# Mutating a nanobody against GroES

The target is co-chaperonin GroES from an uncultured virus.

Target sequence: MKEIIPLGDKVVIKPIEETETQYGNIVVPDLGKEKPSMGEVVAAGKGRLSEYGKFIGTTVQVGDTVVVPNFGAQKVFVEGEEYLVCREQDIMCVIKETKQEDDK

Starting nanobody, numbered sequentially along the chain: QVQLVESGGGSVQAGGSLRLSCAASGQTDSIYEMGWFRQAPGKEREGVAALNLNSGRRYYADSVKGRFTVSLDNAKNTVYLQMNSLKPEDTALYYCAAKVRVMRGGAQVPGDAYWGQGTQVTVSA

Predicted complex (target, then binder):
Amino acid sequence: MKEIIPLGDKVVIKPIEETETQYGNIVVPDLGKEKPSMGEVVAAGKGRLSEYGKFIGTTVQVGDTVVVPNFGAQKVFVEGEEYLVCREQDIMCVIKETKQEDDK
Amino acid sequence: QVQLVESGGGSVQAGGSLRLSCAASGQTDSIYEMGWFRQAPGKEREGVAALNLNSGRRYYADSVKGRFTVSLDNAKNTVYLQMNSLKPEDTALYYCAAKVRVMRGGAQVPGDAYWGQGTQVTVSA
């Protein structure tokens, strides 16, 4: 079994497919549309040195859902699985779920 | 090091409900995902449901969507699996699993998963 260990400030991301639900369980098919550029972080390097020698630690964590840039991530296949590798600074945002419990 | 203890298994008639619990203890801060797997005799272990603790995203196998619900009680470090509309095909040994993050080679990566002992669910026709 192979493992991807990112160097420096690099982050390894597993792409996520997300089907949008419009209202209730109704899915509006949009054949040919690009999937959202989102993924789950599966590895994160510890950080990099700045131009001035200051250590800048990586803040995303394994398990985070992130928005992945379309132009800055390298596609890597390991054992038939697709991963994206980019610098943390190229990650646009972390998506957190802020919903309350649906239960009463 | 993390320990997982499942509970809530049992026997029920088709159409009934059960709620499984999985309590995590030890170094629980490293857990980023908890989930449920099941294995029927003569079959491979399969994923049933999971909850990502970072994003709140929930995952379900197609065979259980709409019938099973995974949830978390952070105060108790306990994940639940609410199983409704049970079918004989749901009969299996149900395992709780936890994915943890570790440091390896200067990077944060997934560590080996932790597993509970399993709890039996039996659904009679």
């Amino acid at each position: 079994m192979k493992e991807i260990i990112p160097l420096g400030d690099k982050v390894v991301i597993k792409p996520i497919e997300e089907t949008e639900t419009q209202y209730g369980n109704i899915v509006v098919p949009d054949l040919g549309k690009e999937k959202p550029s989102m993924g789950e972080v599966v590895a994160a390097g510890k950080g990099r040195l700045s131009e001035y020698g200051k250590f800048i630690g990586t803040t995303v964590q394994v398990g985070d859902t992130v928005v992945v840039p379309n132009f800055g991530a390298q596609k890597v296949f390991v054992e038939g699985e697709e991963y994206l590798v980019c610098r943390e600074q190229d990650i646009m945002c972390v998506i957190k779920e802020t919903k309350q419990e649906d239960d009463k | 090091q993390v320990q997982l203890v499942e509970s809530g298994g049992g026997s029920v008639q088709a159409g009934g409900s059960l709620r499984l619990s999985c309590a995590a203890s030890g170094q629980t801060d490293s857990i980023y995902e908890m989930g449920w797997f099941r294995q029927a005799p003569g079959k491979e272990r399969e994923g049933v449901a999971a909850l990502n603790l970072n994003s709140g995203r929930r995952y379900y196998a197609d065979s259980v969507k709409g019938r099973f619900t995974v949830s978390l009680d952070n105060a108790k470090n306990t994940v639940y699996l609410q199983m409704n509309s049970l079918k004989p095909e749901d009969t299996a040994l149900y395992y709780c699993a936890a994915k943890v993050r570790v440091m390896r080679g200067g990077a944060q990566v997934p560590g080996d998963a932790y597993w509970g002992q399993g709890t039996q669910v039996t659904v009679s026709a």

All structures here are computed models, and all binding outcomes are predictions rather than measurements.

## Mutant 1

Q: The binder's Gln108, in CDR3, has a backbone hydrogen bond with target Ala44 and contacts Gln61 and Val62. Its neighbor Val109 only grazes the target. What happens to binding with Q108Y and V109I?

A: Predicted binding stays about the same, so the starting design remains the parent sequence. Tyr108 keeps the backbone bond but loses glutamine's other contacts, suggesting they are dispensable. Ile109 still only grazes.

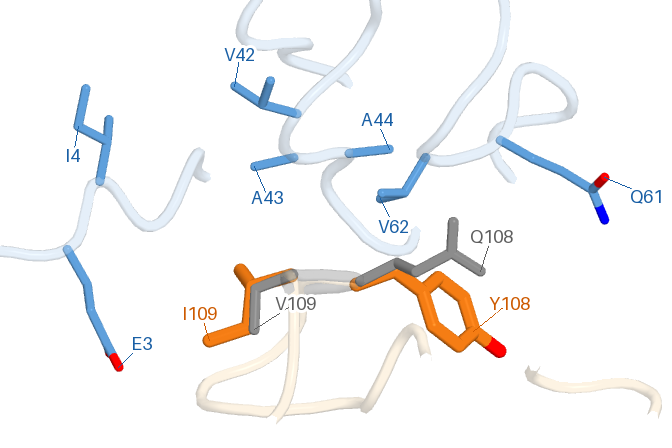
Q108Y and V109I near target Ala44, Gln61 and Val62, with old side chains gray, new ones orange and target residues blue. The close-ups each come from a single predicted structure, whose polar contacts are dashed; the description keeps to bonds found in a majority of the models.

## Mutant 2

Q: In CDR3, Gly106 bonds backbone to backbone with target Lys46, and Pro110 rests on target Val62. Are G106K and P110F worth making?

A: Probably not; binding is predicted to fall sharply. No reliable complex emerges, so contacts cannot explain the loss, though either larger residue might disrupt the loop.

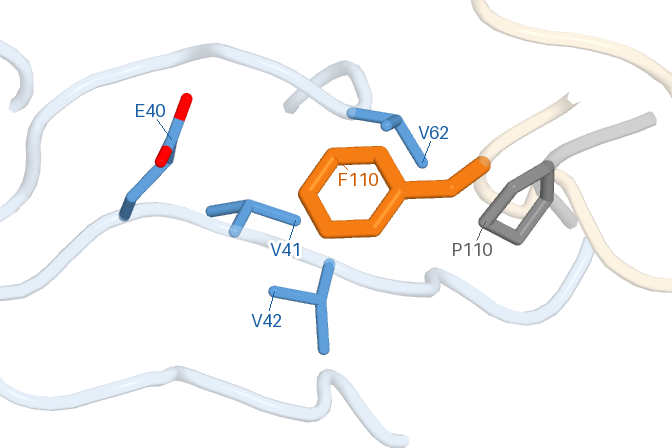
P110F beside target Val42 and Val62.

## Mutant 3

Q: Is Q108W alone, replacing the glutamine that meets target Ala44, Gln61 and Val62, bad news for binding?

A: No, predicted binding rises, and this becomes the parent sequence. Trp108 retains only the backbone bond to target Ala44, so the contacts leave its advantage unexplained.

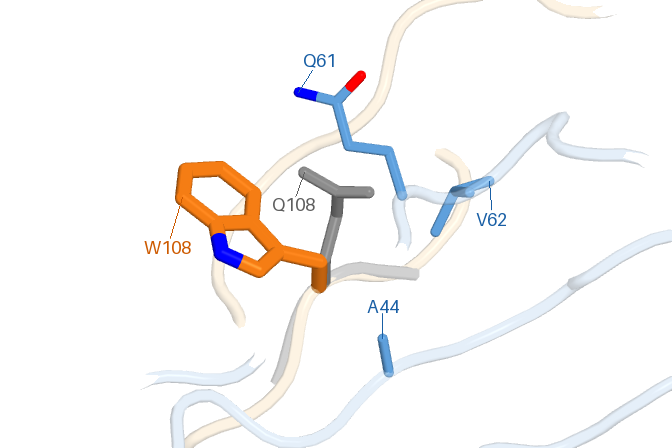
Q108W beside target Ala44, Gln61 and Val62.

## Mutant 4

Q: Tyr32, in CDR1, lies against target Val62 and Gly63, while binder Gly106 bonds to target Lys46. Which way does binding move with Y32D and G106Q?

A: Steeply downward in the prediction, with no trustworthy placement of the binder. Both mutants replacing Gly106 fare badly, so the loop may need glycine's flexibility, but neither isolates that mutation.

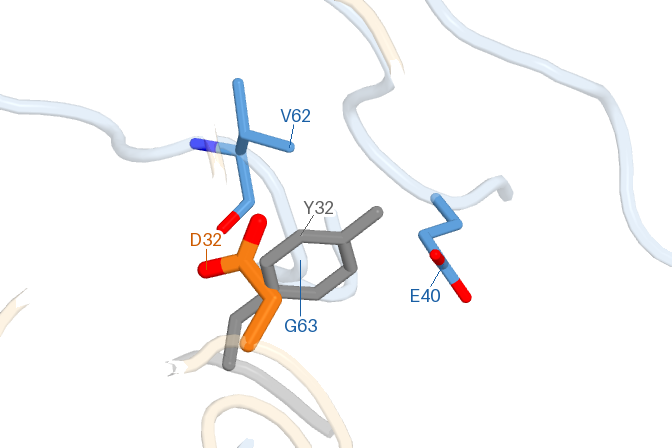
Y32D, overlaid on the parent's pose, near target Glu40, Val62 and Gly63.

## Mutant 5

Q: In CDR3, Met103 leans on target Lys46, and Pro110 now just brushes target Val42. How does predicted affinity change with M103E and P110V?

A: Predicted affinity rises, and both mutations join the parent sequence. Glu103 keeps the packing and adds a salt bridge to target Lys46. Val110, which has the backbone NH that proline lacks, packs against target Val42 and hydrogen-bonds with its backbone. Either could explain the gain. Binder Arg104 and Trp108 also settle against target Glu3 and Lys46, respectively.

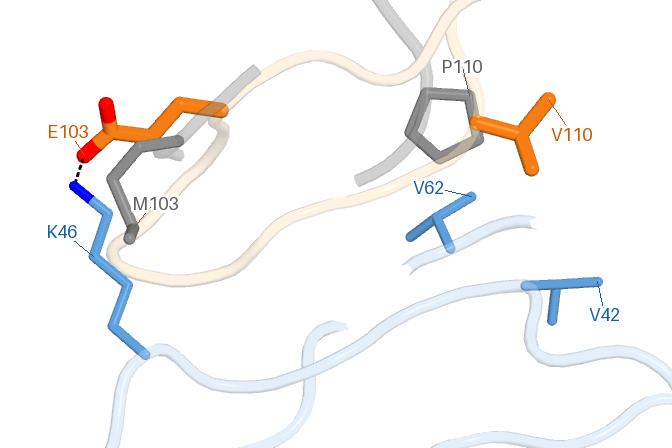
M103E and P110V with target Val42, Lys46 and Val62.

## Mutant 6

Q: Binder Tyr32 covers target Val62 and Gly63, and Asn52, in CDR2, hydrogen-bonds to that glycine's backbone. What happens if we introduce Y32T and N52K?

A: Predicted binding decreases. Thr32 touches the same residues, while Lys52 trades the hydrogen bond for a salt bridge with target Glu40. That bridge may not repay the lost bond or aromatic surface.

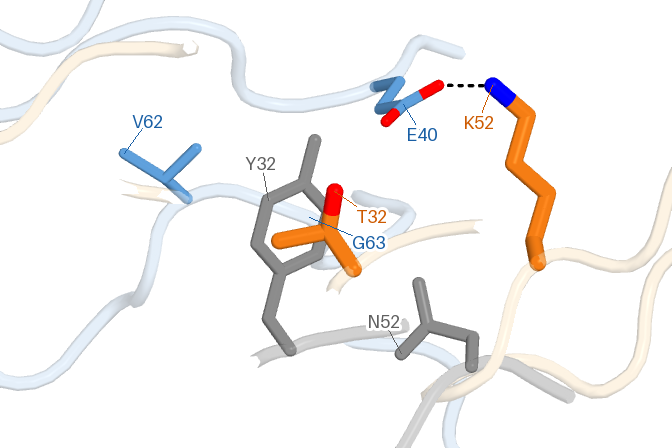
Y32T and N52K near target Glu40, Val62 and Gly63.

## Mutant 7

Q: Asn54, in CDR2, hydrogen-bonds with target Gln61, Asp64 and Lys96. Ala107, in CDR3, sits on target Pro6. Are N54R and A107P worthwhile?

A: Probably not; a large loss is predicted. Arg54 forms a salt bridge with target Asp64 but approaches the positive Lys96, and binder Pro107 adds contact with target Ile5. The binder shifts, and its Arg101 loses a hydrogen bond to target Val62. Repulsion or proline's rigidity could be responsible.

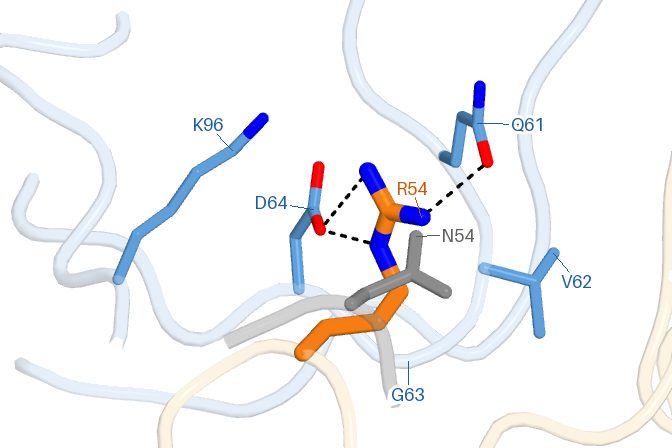
N54R among target Gln61, Asp64 and Lys96.

## Mutant 8

Q: Binder Glu103 pairs with target Lys46, and binder Ala107 touches target Pro6. Are E103N and A107T bad news?

A: Yes, predicted binding suffers. Thr107 still reaches target Pro6, but Asn103 makes no lasting contact. The missing salt bridge is a plausible cause, although threonine's branching may also matter.

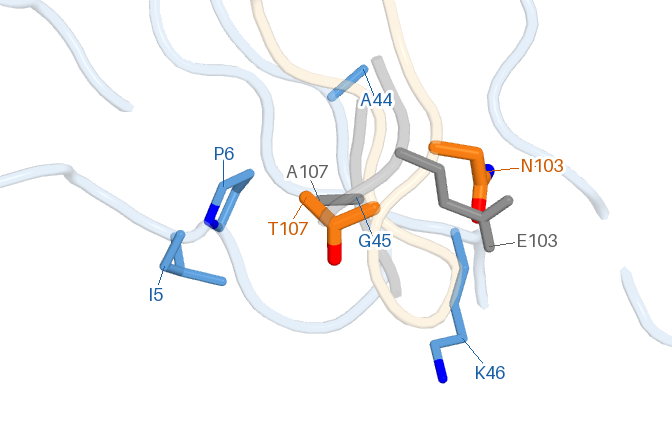
E103N and A107T near target Pro6 and Lys46.

## Mutant 9

Q: Arg58, in CDR2, touches target Gln100, and binder Val110 lies along target Val42. In which direction do R58K and V110A take binding?

A: Downward, as modeled. Lys58 has no stable partner, and Ala110 keeps the backbone bond without the packing. Valine's side chain may therefore contribute, though the two losses cannot be separated.

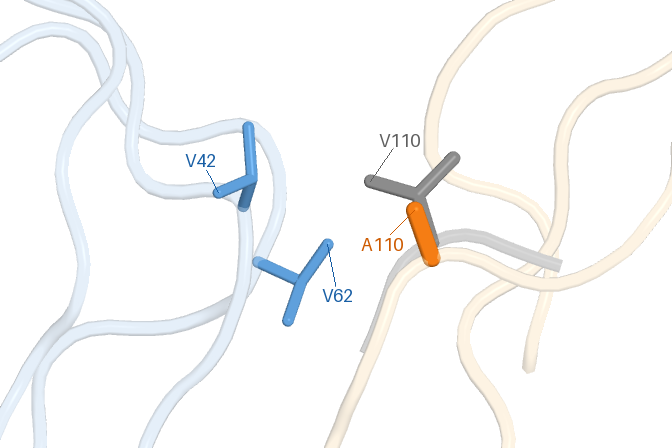
V110A beside target Val42 and Val62.

## Mutant 10

Q: Binder Asn52 bonds to target Gly63, and binder Val109 now rests on target Ala43. What do N52K and V109Y do to predicted affinity?

A: Predicted affinity falls. Tyr109 gains target Pro6, and Lys52 again swaps its hydrogen bond for a bridge to target Glu40. Both N52K mutants lose ground, hinting that this is a poor exchange.

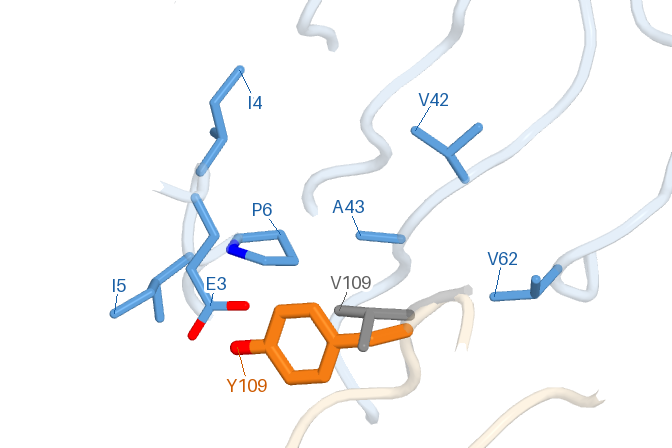
V109Y near target Pro6 and Ala43.

## Mutant 11

Q: Arg101, in CDR3, lies across target Gln61 and Val62 and bonds to the latter's backbone. Binder Val109 touches target Ala43. What happens with R101S and V109K?

A: Binding is predicted to decrease. Lys109 gains a salt bridge to target Glu3, but Ser101 retains only packing on target Val62, and binder Asn54 loses contacts. Serine is probably too short to replace arginine here.

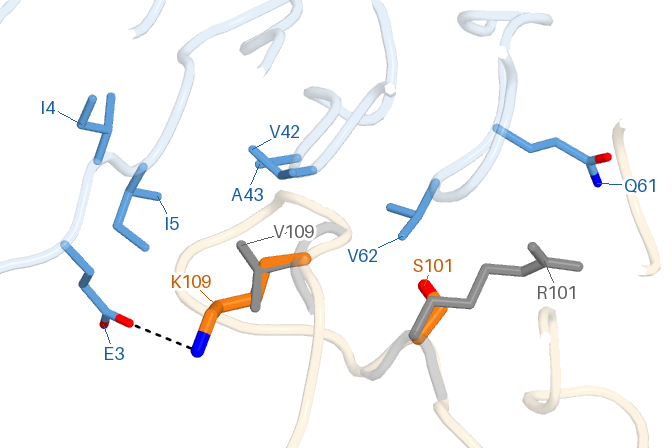
R101S and V109K with target Glu3, Ala43, Gln61 and Val62.

## Mutant 12

Q: Binder Arg58 meets target Gln100, and binder Arg101 meets target Gln61 and Val62. Would R58L and R101K pay off?

A: Probably not; weaker binding is expected. Leu58 merely skims the target. Binder Lys101 hydrogen-bonds to target Gln61 but misses the Val62 backbone, suggesting that positive charge alone is insufficient.

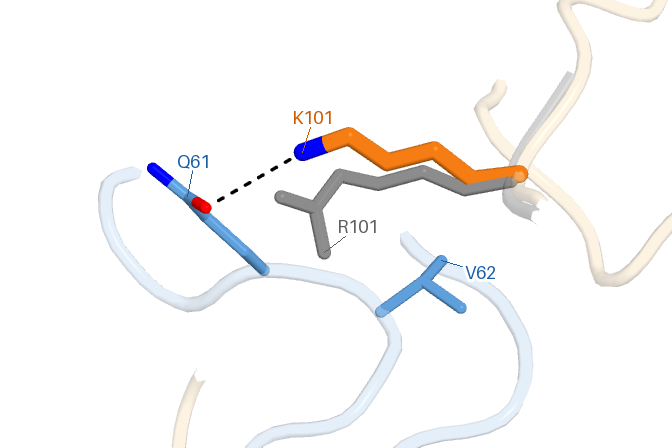
R101K beside target Gln61 and Val62.

## Mutant 13

Q: Binder Ala107 sets its methyl group against target Pro6. Is A107I bad news?

A: Yes, predicted binding suffers greatly. Ile107 additionally touches target Ile5 and Gly45, yet the backbone bond between binder Gly106 and target Lys46 disappears. The extra bulk probably pushes the loop out of place.

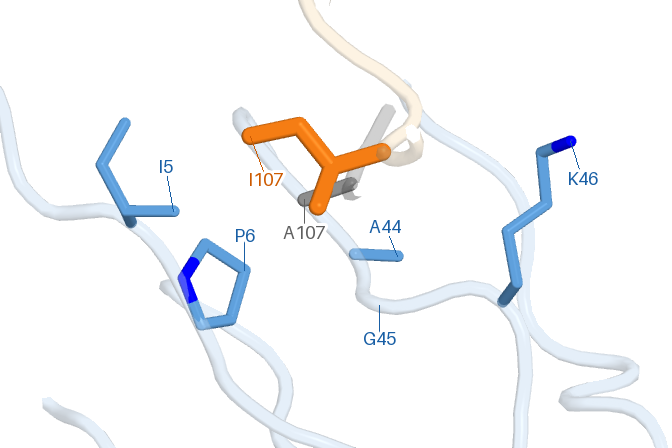
A107I among target Ile5, Pro6, Gly45 and Lys46.

## Mutant 14

Q: Binder Val109 contacts target Ala43. Which way does V109M move binding?

A: Neither way appreciably in the prediction, so the parent sequence stays. Met109 also reaches target Glu3 and Ile5, perhaps offsetting the packing lost by binder Arg104 and the backbone bond lost by binder Gly106. Losing that bond therefore need not be costly by itself.

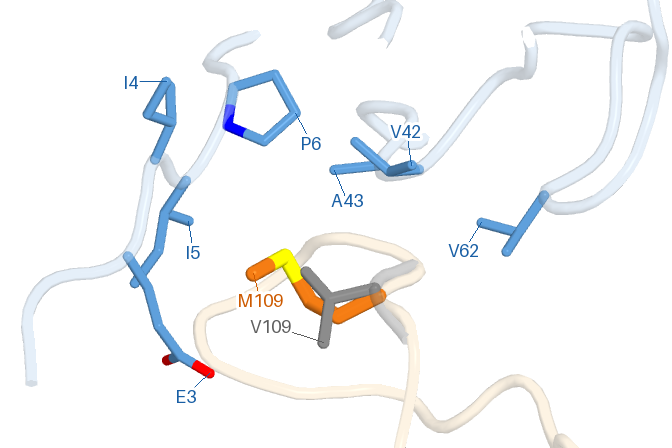
V109M near target Glu3, Ile5 and Ala43.

## Mutant 15

Q: Binder Asn54 nestles against target Gln61, Gly63 and Asp64, while binder Glu103 pairs with target Lys46. How does predicted affinity respond to N54W and E103K?

A: Predicted affinity plunges, and the model offers no dependable arrangement to inspect. Lys103 might repel target Lys46, and tryptophan might crowd the CDR2 site.

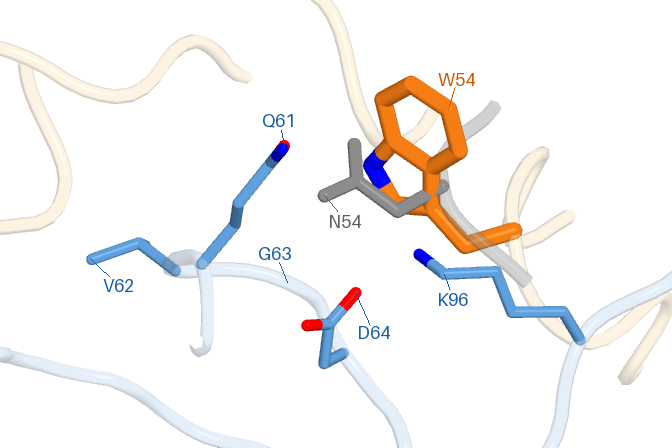
N54W with target Gln61, Gly63, Asp64 and Lys96.

## Mutant 16

Q: Binder Asn54 hydrogen-bonds with target Gln61, Asp64 and Lys96, and binder Val109 meets target Ala43. What happens with N54L and V109L?

A: Predicted binding decreases. Leu109 adds target Ile5, but Leu54 packs without hydrogen bonds, and binder Arg101 loses its bond to target Val62. Leucine may fit the polar site around position 54 poorly.

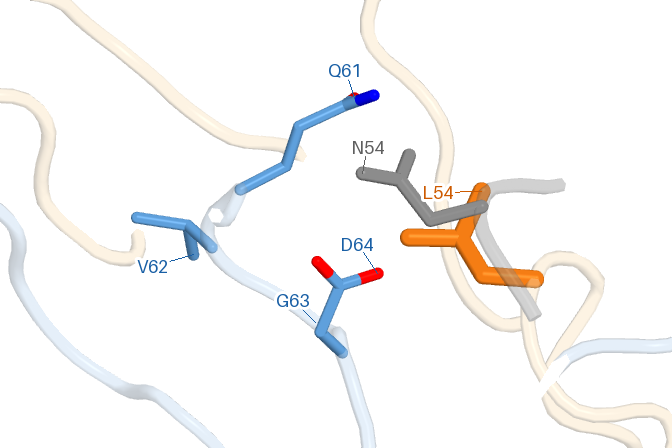
N54L near target Gln61, Gly63 and Asp64.

## Mutant 17

Q: Binder Asn54 contacts target Gln61, Gly63, Asp64 and Lys96, while binder Trp108 bonds to target Ala44 and leans on Lys46. Are N54T and W108Y worth making?

A: Probably, yes. A gain is predicted, and both enter the parent sequence. Tyr108 preserves tryptophan's contacts. Thr54 gives up the hydrogen bonds to target Gln61 and Asp64 but packs against both and keeps the backbone bond to Lys96. More compact side chains may fit better, though neither mutation can be credited alone.

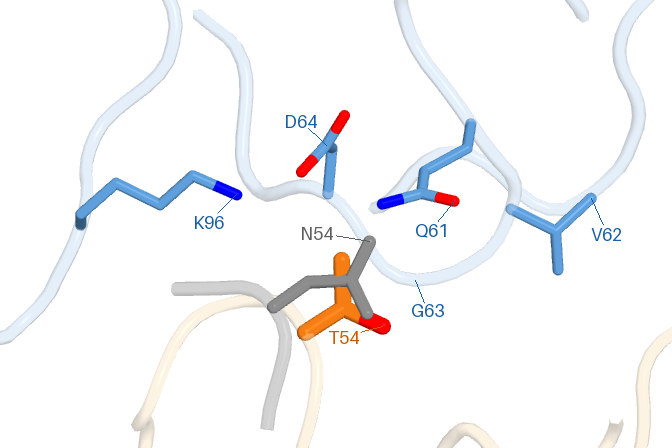
N54T among target Gln61, Gly63, Asp64 and Lys96.

## What the target wants

The best design carries N54T, M103E, Q108Y and P110V. It is predicted to bind far better than the start, with moderate confidence in its modeled interface.

Final sequence: QVQLVESGGGSVQAGGSLRLSCAASGQTDSIYEMGWFRQAPGKEREGVAALNLTSGRRYYADSVKGRFTVSLDNAKNTVYLQMNSLKPEDTALYYCAAKVRVERGGAYVVGDAYWGQGTQVTVSA

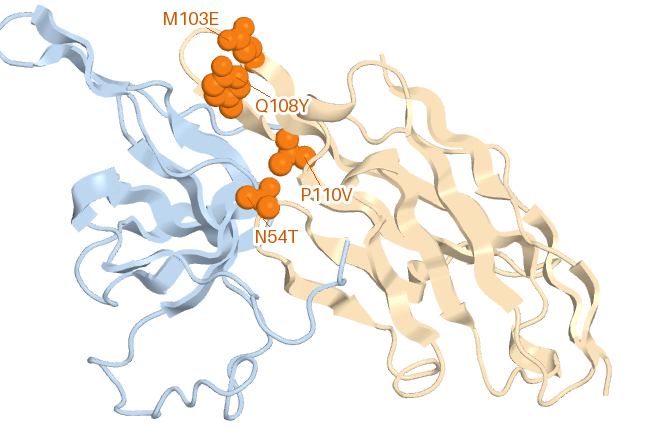
The final complex, with the target pale blue, the binder pale orange and mutated side chains as orange spheres.

The predictions favor a CDR3 whose backbone at positions 106, 108 and 110 bonds with target Lys46, Ala44 and Val42. Along that stretch they prefer glycine at 106, a small alanine at 107, an aromatic ring at 108 and valine at 110, while 109 accepts valine or methionine. They also favor an acidic residue at 103 facing target Lys46, and arginine at 101 reaching the backbone of target Val62.

Around target Gly63, the preferred binder residues are Tyr32, Asn52 and a small polar residue at 54. The clearest thing to avoid is bulk at 107. Paired mutations argue more tentatively against replacing binder Gly106 or Arg58, placing lysine at 52 or 103, or enlarging 54. In these models, a new salt bridge does not pay when established hydrogen bonds are lost alongside it.